Student: What is the target?

Tutor: A PadR family transcriptional regulator from the PVC group of bacteria, possibly just one domain.

Target sequence: MPKIADCPCTGATLNKLVQPALLATLARGPMCGYRIAENLARLPIVKGERPDTTGLYRTLRSMEKRGLVVSKWAQSKVGPNRRLYRLTPAGTACLERWVQTLLDYHRAIADLLAKTRSACARLRPSRRRGTNDARVQSGGSALHRSRSRSGDGNASGGLPGQ

Student: Where does this starting binder sit?

Starting sequence: SNDEDLKGELEPQMLVFAGLKEEGDEEEAEEFRKSLRKNAKNPELRRLMREVVSEEEFKKAVSPETLEEIKRIINQ

A model of the two together, with the target as the first chain:
């Protein structure tokens, strides 16, 4: 049986929206990788964890090769050199397109949520019979024990056999 | 200056250098090597870089060969 911890239902696979987050972050102005990572970590989609530095750089490099951002080295008299990234006009256009894509995702997710909630509601058993341990005898229902506790232990119908 | 803020600027450059070496992108890796060398000329930054490469989390993030190369750059 699959373990719940390995299941995407835990939310572990929701991190596919890094590119629009990067573009939105750089729309605020030029930024080095450290500051980009800090800004991303504040976003709810990242859940406050620091992004993987190598993965962030690979994404930025890919975006630069596609003309969405540019980078340059900036010298500092007091601290380390920094590599600054900034948005290009093509990057701005990409970000604007992402707004429409995210609106579409939002609608799709809202519809799926409604369907999932309805499905879960249909699957809830009645609690009246199970909650009471209804075999309790006092006052009208007295199943002190589940009948299933011993009735199960036997070779149930399948094929014993073996 | 705050040591953690300076490490926050230094560590990413070392990690990116390592990743570029792994990918075989030597031209871009050389850009980061030059930046690491320039930073290491400053004794305060060199000390902080040495502290970063000694951390277990950093050692896990790079190959042993690349870790030794970074140490050589720092100690030139």
């Amino acid at each position: 049986m699959p373990k719940i911890a390995d299941c995407p239902c835990t939310g572990a696979t929701l991190n596919k929206l890094v590119q629009p987050a990067l573009l939105a972050t750089l729309a605020r102005g030029p930024m080095c990788g450290y500051r980009i990572a800090e800004n991303l970590a504040r976003l709810p989609i990242v859940k406050g964890e620091r992004p993987d530095t190598t993965g962030l750089y690979r994404t930025l490099r890919s975006m630069e090769k596609r003309g969405l951002v540019v980078s340059k080295w900036a010298q500092s008299k007091v601290g380390p050199n920094r590599r600054l990234y900034r948005l290009t006009p093509a990057g701005t256009a990409c970000l604007e397109r992402w707004v429409q894509t995210l609106l579409d995702y939002h609608r799709a997710i809202a519809d799926l949520l409604a369907k999932t909630r309805s499905a879960c509601a249909r699957l809830r058993p009645s609690r009246r019979r199970g909650t009471n341990d209804a075999r309790v005898q006092s006052g009208g229902s007295a199943l002190h024990r589940s009948r299933s506790r011993s009735g199960d232990g036997n070779a149930s119908g399948g094929l014993p056999g073996q | 200056s705050n040591d953690e803020d300076l490490k926050g600027e230094l560590e990413p450059q070392m990690l990116v250098f390592a990743g570029l070496k792994e990918e075989g992108d030597e031209e871009e890796a050389e850009e980061f090597r030059k930046s690491l060398r320039k930073n290491a000329k400053n004794p305060e930054l060199r000390r902080l870089m040495r502290e970063v490469v000694s951390e277990e989390e950093f050692k896990k993030a790079v190959s042993p060969e690349t870790l030794e190369e970074i140490k050589r750059i720092i100690n030139q």

Tutor: Against target helices carrying Tyr34, Thr53, Tyr57, Arg58 and Arg61, strands carrying Trp73, Arg82 and Arg83, and a loop around Pro80. All structures and binding outcomes here are computer predictions, not measurements. Each trial alters the template, the best design so far.

Student: What comes of leucine 20 to phenylalanine with asparagine 39 to phenylalanine?

Tutor: The pair is predicted to be strongly deleterious. In the template, helix 1's Leu20 rests against target Tyr57, while helix 2's Asn39 touches target Pro80 and hydrogen-bonds to Asn81's backbone. Phenylalanine cannot make that bond, but the variant has no reliable placement to inspect.

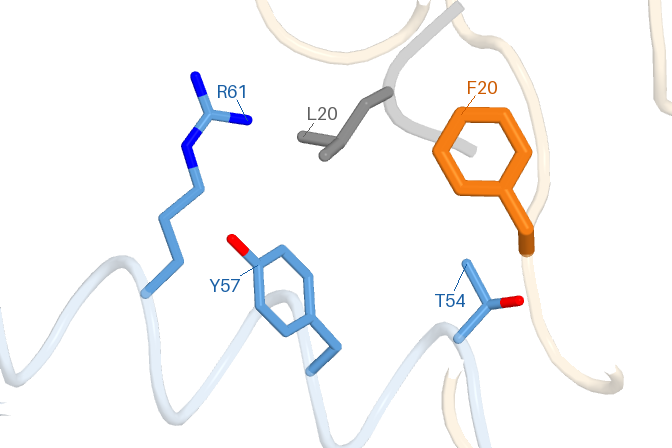
Leucine 20 to phenylalanine, overlaid on the earlier pose near target Tyr57 and Arg61, with the old side chain gray, the new orange and target residues blue. Throughout, dashed lines are the polar contacts of just the one model drawn; a bond that most other predictions lack is treated as absent in the text.

Student: And glutamate 31 to lysine with phenylalanine 32 to methionine?

Tutor: The modelled interaction gets much weaker, and the pose is uncertain. On helix 2, Glu31 pairs with target Arg83 and hydrogen-bonds to Trp73, while Phe32 contacts both and Tyr57. Reversing a charge or removing the ring could each cost something.

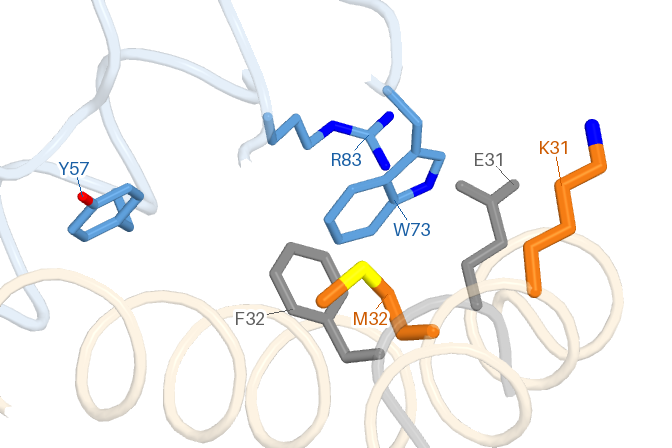
Glutamate 31 to lysine and phenylalanine 32 to methionine, near target Tyr57, Trp73 and Arg83.

Student: What about aspartate 5 to glutamate and serine 35 to aspartate?

Tutor: Expect a far weaker binder, with no dependable pose. Helix 1's Asp5 only grazes target Tyr34, whereas helix 2's Ser35 lies against target Trp73. A carboxylate may be uncomfortable against that ring.

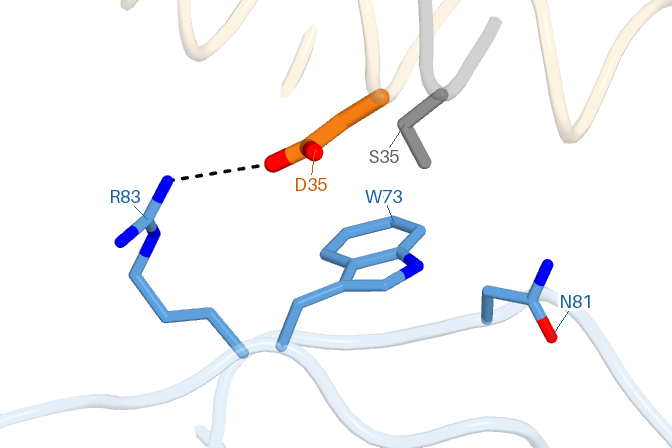
Serine 35 to aspartate, near target Trp73, Asn81 and Arg83.

Student: Suppose we change leucine 20 to tyrosine and serine 35 to arginine?

Tutor: That is predicted to diminish binding sharply. Both swaps add bulk where the template meets target rings, Tyr57 and Trp73 respectively. Crowding is plausible, though the variant's position is unresolved.

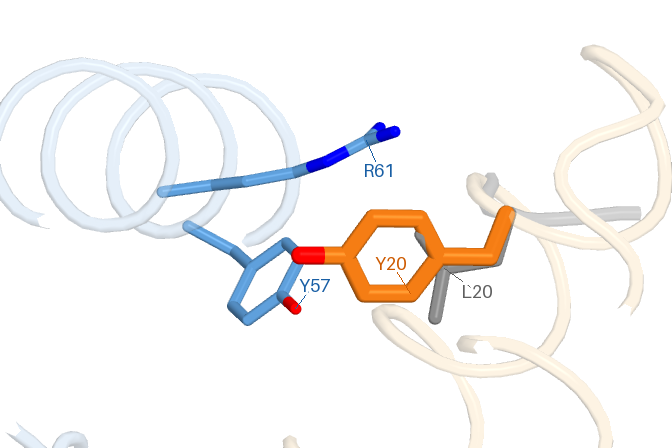
Leucine 20 to tyrosine, overlaid on the earlier pose near target Tyr57 and Arg61.

Student: How about leucine 6 to isoleucine with leucine 20 to lysine?

Tutor: This variant is predicted to bind far more weakly, again without a trustworthy pose. Helix 1's Leu6 merely brushes target Pro80. Lysine would replace Leu20's hydrophobic contact with target Tyr57 by a positive charge near Arg61, perhaps the costlier change.

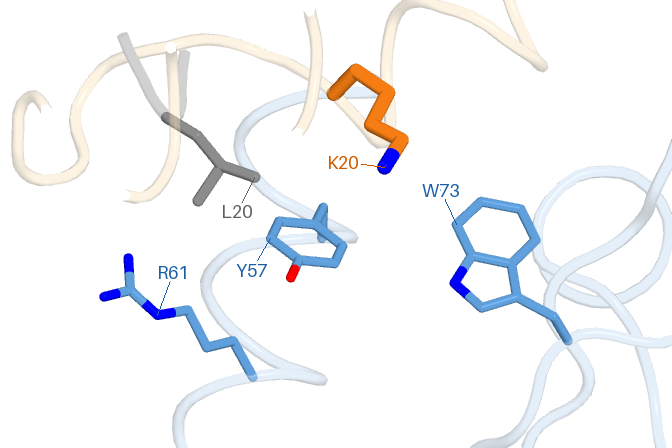
Leucine 20 to lysine, overlaid on the earlier pose near target Tyr57, Arg61 and Trp73.

Student: What do lysine 38 to serine and glutamate 44 to arginine do?

Tutor: They are predicted to be beneficial, and both enter the template. On helix 2, Lys38 hardly reaches target Gln75 and Asn81, while serine hydrogen-bonds to Asn81. Position 44, on helix 3, has no lasting contact either way. The new bond may help, but neither swap is tested alone.

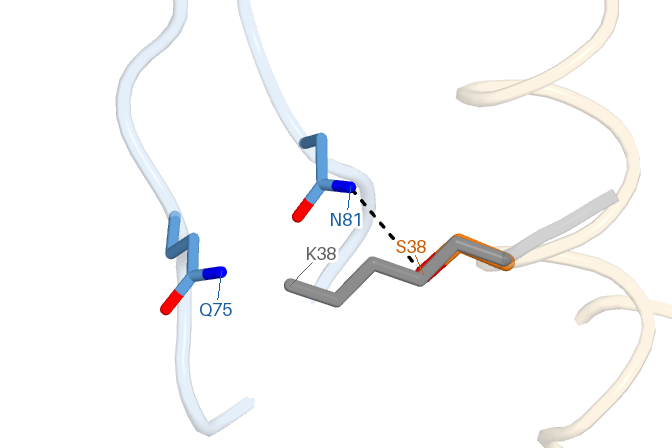
Lysine 38 to serine, near target Gln75 and Asn81.

Student: And proline 12 to phenylalanine with serine 35 to alanine?

Tutor: The modelled interaction gets stronger, so both carry forward. Helix 1's Pro12 scarcely meets target Thr53, whereas phenylalanine nestles among Gly33, Tyr34, Thr53 and Leu56. Binder Ala35 keeps the contact with target Trp73, and Leu15's backbone gains a hydrogen bond to target Thr54. Filling that hollow is a likely contributor, though removing proline may also steady the helix.

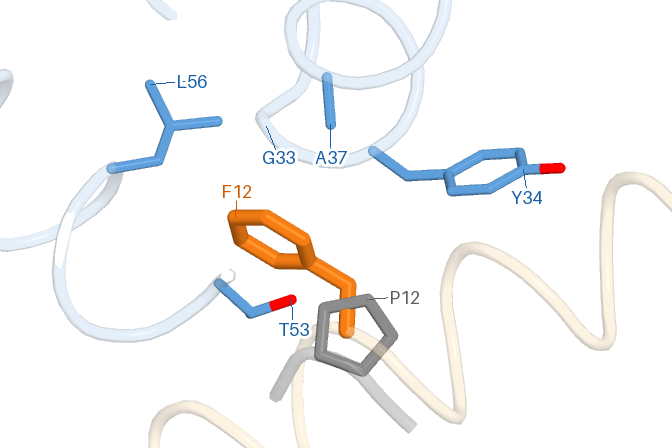
Proline 12 to phenylalanine, among target Gly33, Tyr34, Thr53 and Leu56.

Student: What happens with leucine 20 to tyrosine and phenylalanine 32 to histidine?

Tutor: They are predicted to be highly deleterious. Binder Tyr20 leans on target Arg61 and makes a backbone hydrogen bond with Tyr57, but Leu20's packing there is gone. Binder His32 keeps only target Trp73, and Glu28 loses its hydrogen bond to target Tyr57. Stripping that ring of partners may explain the drop.

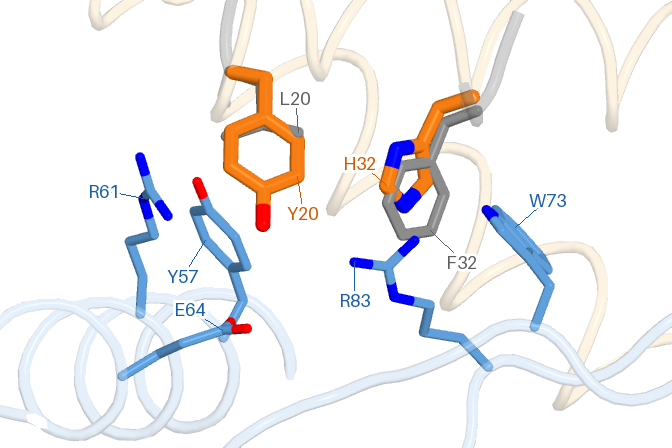
Leucine 20 to tyrosine and phenylalanine 32 to histidine near target Tyr57, Arg61 and Trp73, with the old binder overlaid on the new pose.

Student: And glutamine 13 to arginine with glutamate 23 to lysine?

Tutor: A much weaker binder is expected. On helix 1, Arg13 retains glutamine's bond to target Asn81's backbone and adds contact with Trp73, but binder Ser38 and Asn39 lose their bonds to Asn81. Binder Lys23 gives up the salt bridge to target Arg58. Extra positive charge probably suits this arginine-rich surface poorly.

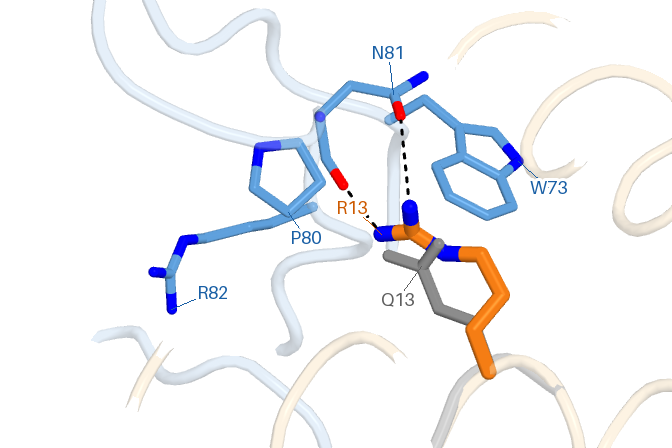
Glutamine 13 to arginine, near target Trp73, Asn81 and Arg82.

Student: What about leucine 6 to isoleucine with asparagine 39 to leucine?

Tutor: Predicted binding falls steeply. Both positions still touch target Pro80, but leucine lacks the amide that bonds to Asn81's backbone. Binder Glu9 and Phe12 also stop packing against target Tyr34, and new contacts elsewhere apparently fail to compensate.

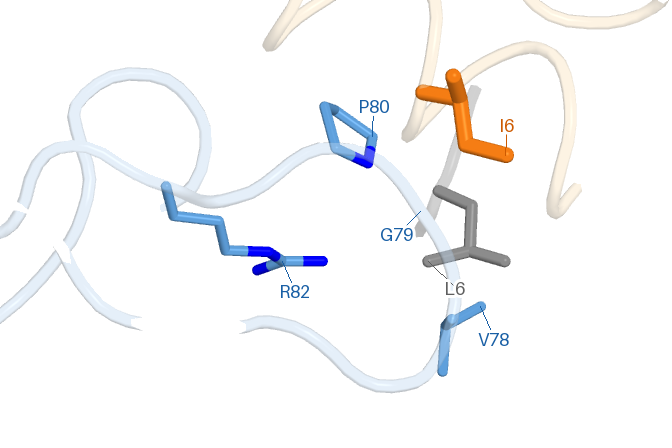
Leucine 6 to isoleucine, near target Pro80 and Arg82.

Student: How do leucine 20 to threonine and arginine 44 to phenylalanine fare?

Tutor: They are predicted to be neutral, so the template stays. Binder Thr20 still rests on target Tyr57, suggesting a compact side chain suffices. Binder Arg44 only skims target Val78, and phenylalanine finds no regular partner, so little changes there.

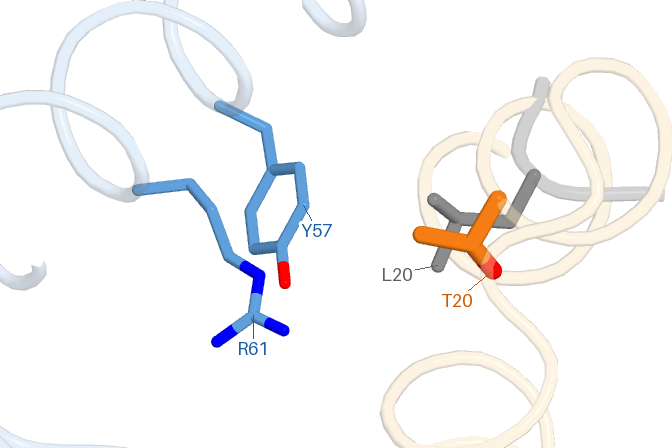
Leucine 20 to threonine, near target Tyr57 and Arg61.

Student: And phenylalanine 12 to proline with glutamate 23 to lysine?

Tutor: The variant is predicted to bind more weakly. Proline vacates the hollow, leaving only a faint touch on target Thr53. Binder Lys23 puts a positive charge beside target Arg58, replacing attraction with repulsion. Either could be responsible.

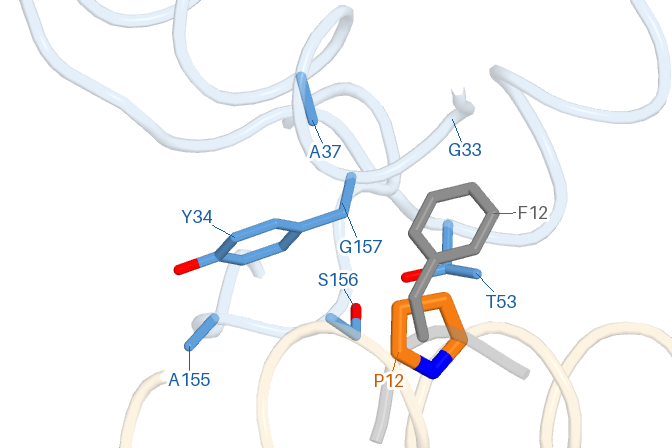
Phenylalanine 12 to proline, near target Gly33, Tyr34 and Thr53.

Student: What follows from glutamate 9 to lysine and glutamate 23 to alanine?

Tutor: The modelled interaction weakens greatly, and the binder docks differently. Helix 1's Glu9 normally lies against target Cys32, Tyr34, Pro80 and Arg82; lysine ends up by Thr54 and Tyr57. Binder Ala23, unable to pair with target Arg58, grazes Tyr34. These acids may help orient the helix.

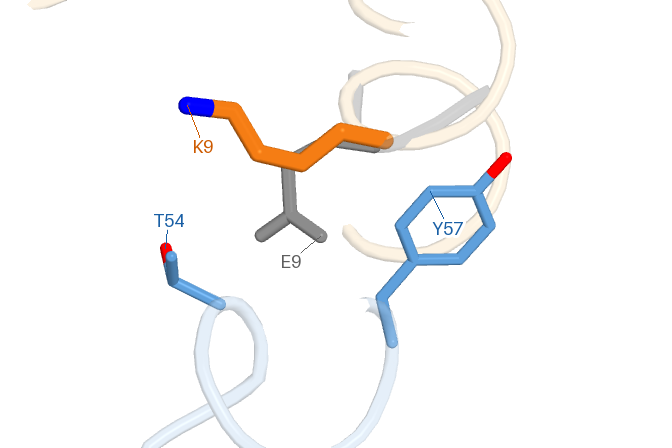
Glutamate 9 to lysine near target Thr54 and Tyr57, with the old binder overlaid on the new pose.

Student: And alanine 35 to valine with asparagine 39 to phenylalanine?

Tutor: That pair is predicted to diminish binding heavily. The new residues still contact target Trp73 and Pro80 respectively, but the bond to Asn81's backbone disappears, and binder Glu9 stops packing on target Tyr34, Pro80 and Arg82. Added bulk may disturb the fit.

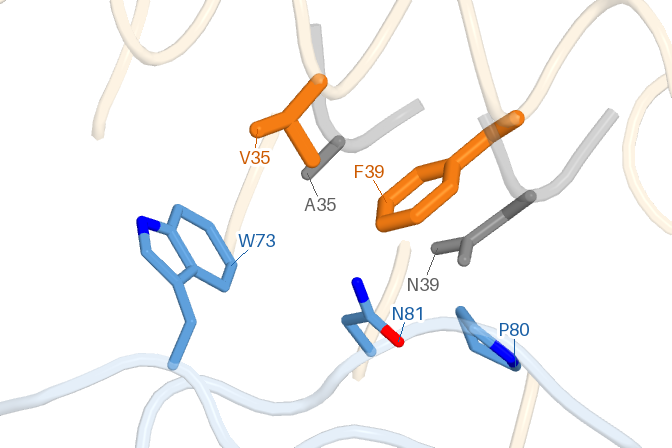
Alanine 35 to valine and asparagine 39 to phenylalanine, near target Trp73, Pro80 and Asn81.

Student: What about glutamine 13 to phenylalanine and valine 16 to isoleucine?

Tutor: A weaker binder is expected. Binder Phe13 touches target Trp73, Asn81 and Arg82 but forfeits glutamine's hydrogen bond. Along helix 1, Ile16 keeps target Tyr57 and adds Thr53. More packing seemingly cannot make up for leaving a backbone group unpaired.

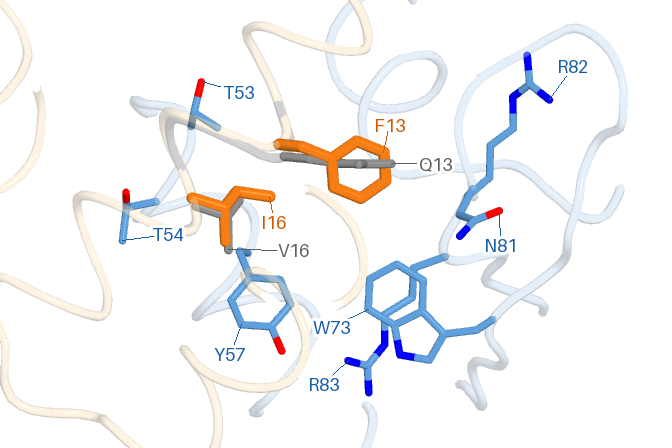
Glutamine 13 to phenylalanine and valine 16 to isoleucine, near target Thr53, Tyr57, Trp73 and Asn81.

Student: And glycine 19 to glutamate with phenylalanine 32 to tyrosine?

Tutor: Predicted binding is essentially unchanged, and neither is kept. Helix 1's Gly19 hardly contacts target Thr54; glutamate rests on it and pairs with Arg58. Binder Tyr32 keeps target Trp73 but trades Tyr57 for Arg83, while binder Glu28 switches from target Arg61 to Arg83. Gains and losses may cancel.

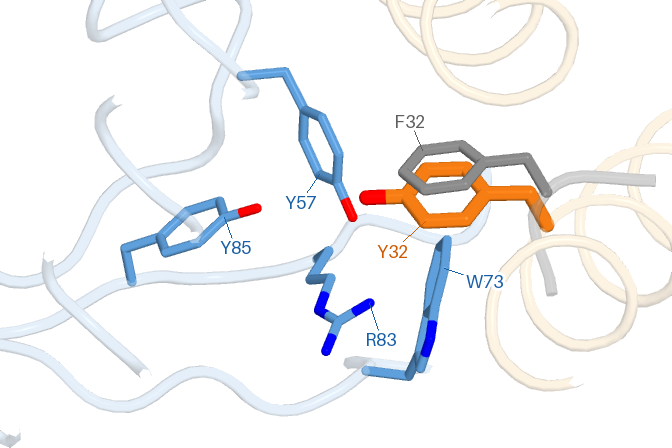
Phenylalanine 32 to tyrosine, near target Tyr57, Trp73 and Arg83.

Student: What comes of leucine 6 to aspartate and serine 38 to isoleucine?

Tutor: They are predicted to boost binding and join the template. Binder Asp6 keeps leucine's contact with target Pro80 and adds a salt bridge to Arg82. Binder Ile38 loses serine's bond to target Asn81, so that bond appears dispensable, while binder Arg44 gains one to target Val78's backbone. The new charge pair is a plausible, unproven cause.

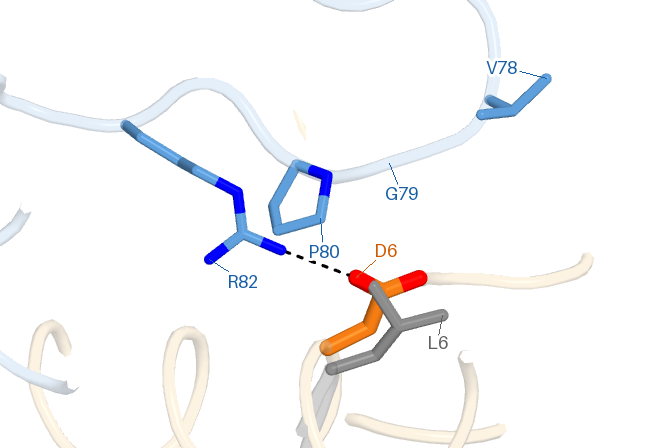
Leucine 6 to aspartate, near target Pro80 and Arg82.

Student: Which design is best overall?

Tutor: That one, carrying Asp6, Phe12, Ala35, Ile38 and Arg44. It is predicted to bind far more tightly than the start, with a confidently modelled interface.

Final sequence: SNDEDDKGELEFQMLVFAGLKEEGDEEEAEEFRKALRINAKNPRLRRLMREVVSEEEFKKAVSPETLEEIKRIINQ

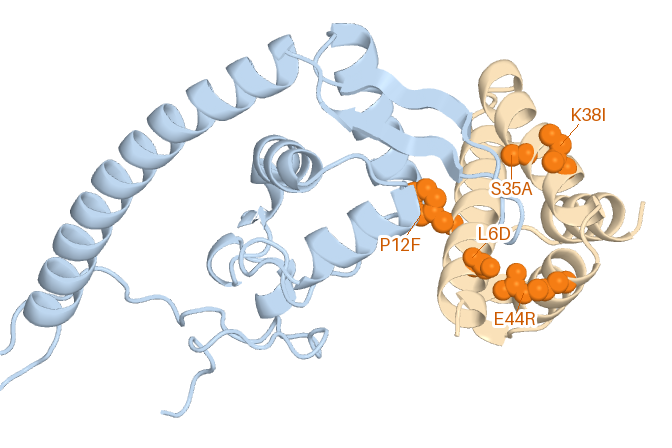
The final complex, with the target pale blue, the binder pale orange and side chains differing from the start as orange spheres.

Student: So what does this target want?

Tutor: The predictions favor hydrophobic packing bordered by acids, though paired swaps make individual preferences inferences. Binder Phe12 fills the hollow by target Tyr34 and Thr53. Binder Val16, a compact residue at 20 and Phe32 cover target Tyr57, while Phe32 and a small residue at 35 meet target Trp73.

Binder Gln13 and Asn39 supply amides for target Asn81's backbone, with Leu10 and Leu45 against target Pro80. Acids at binder positions 6 and 9 face target Arg82, 23 faces Arg58, 25 and 28 face Arg61, and 31 faces Arg83. Positions 38 and 44 look more forgiving.

The predictions argue against positive charges at binder positions 9, 13, 20, 23 and 31, aromatic rings at 20, bulk or charge at 35, and trading either amide for a hydrophobic side chain.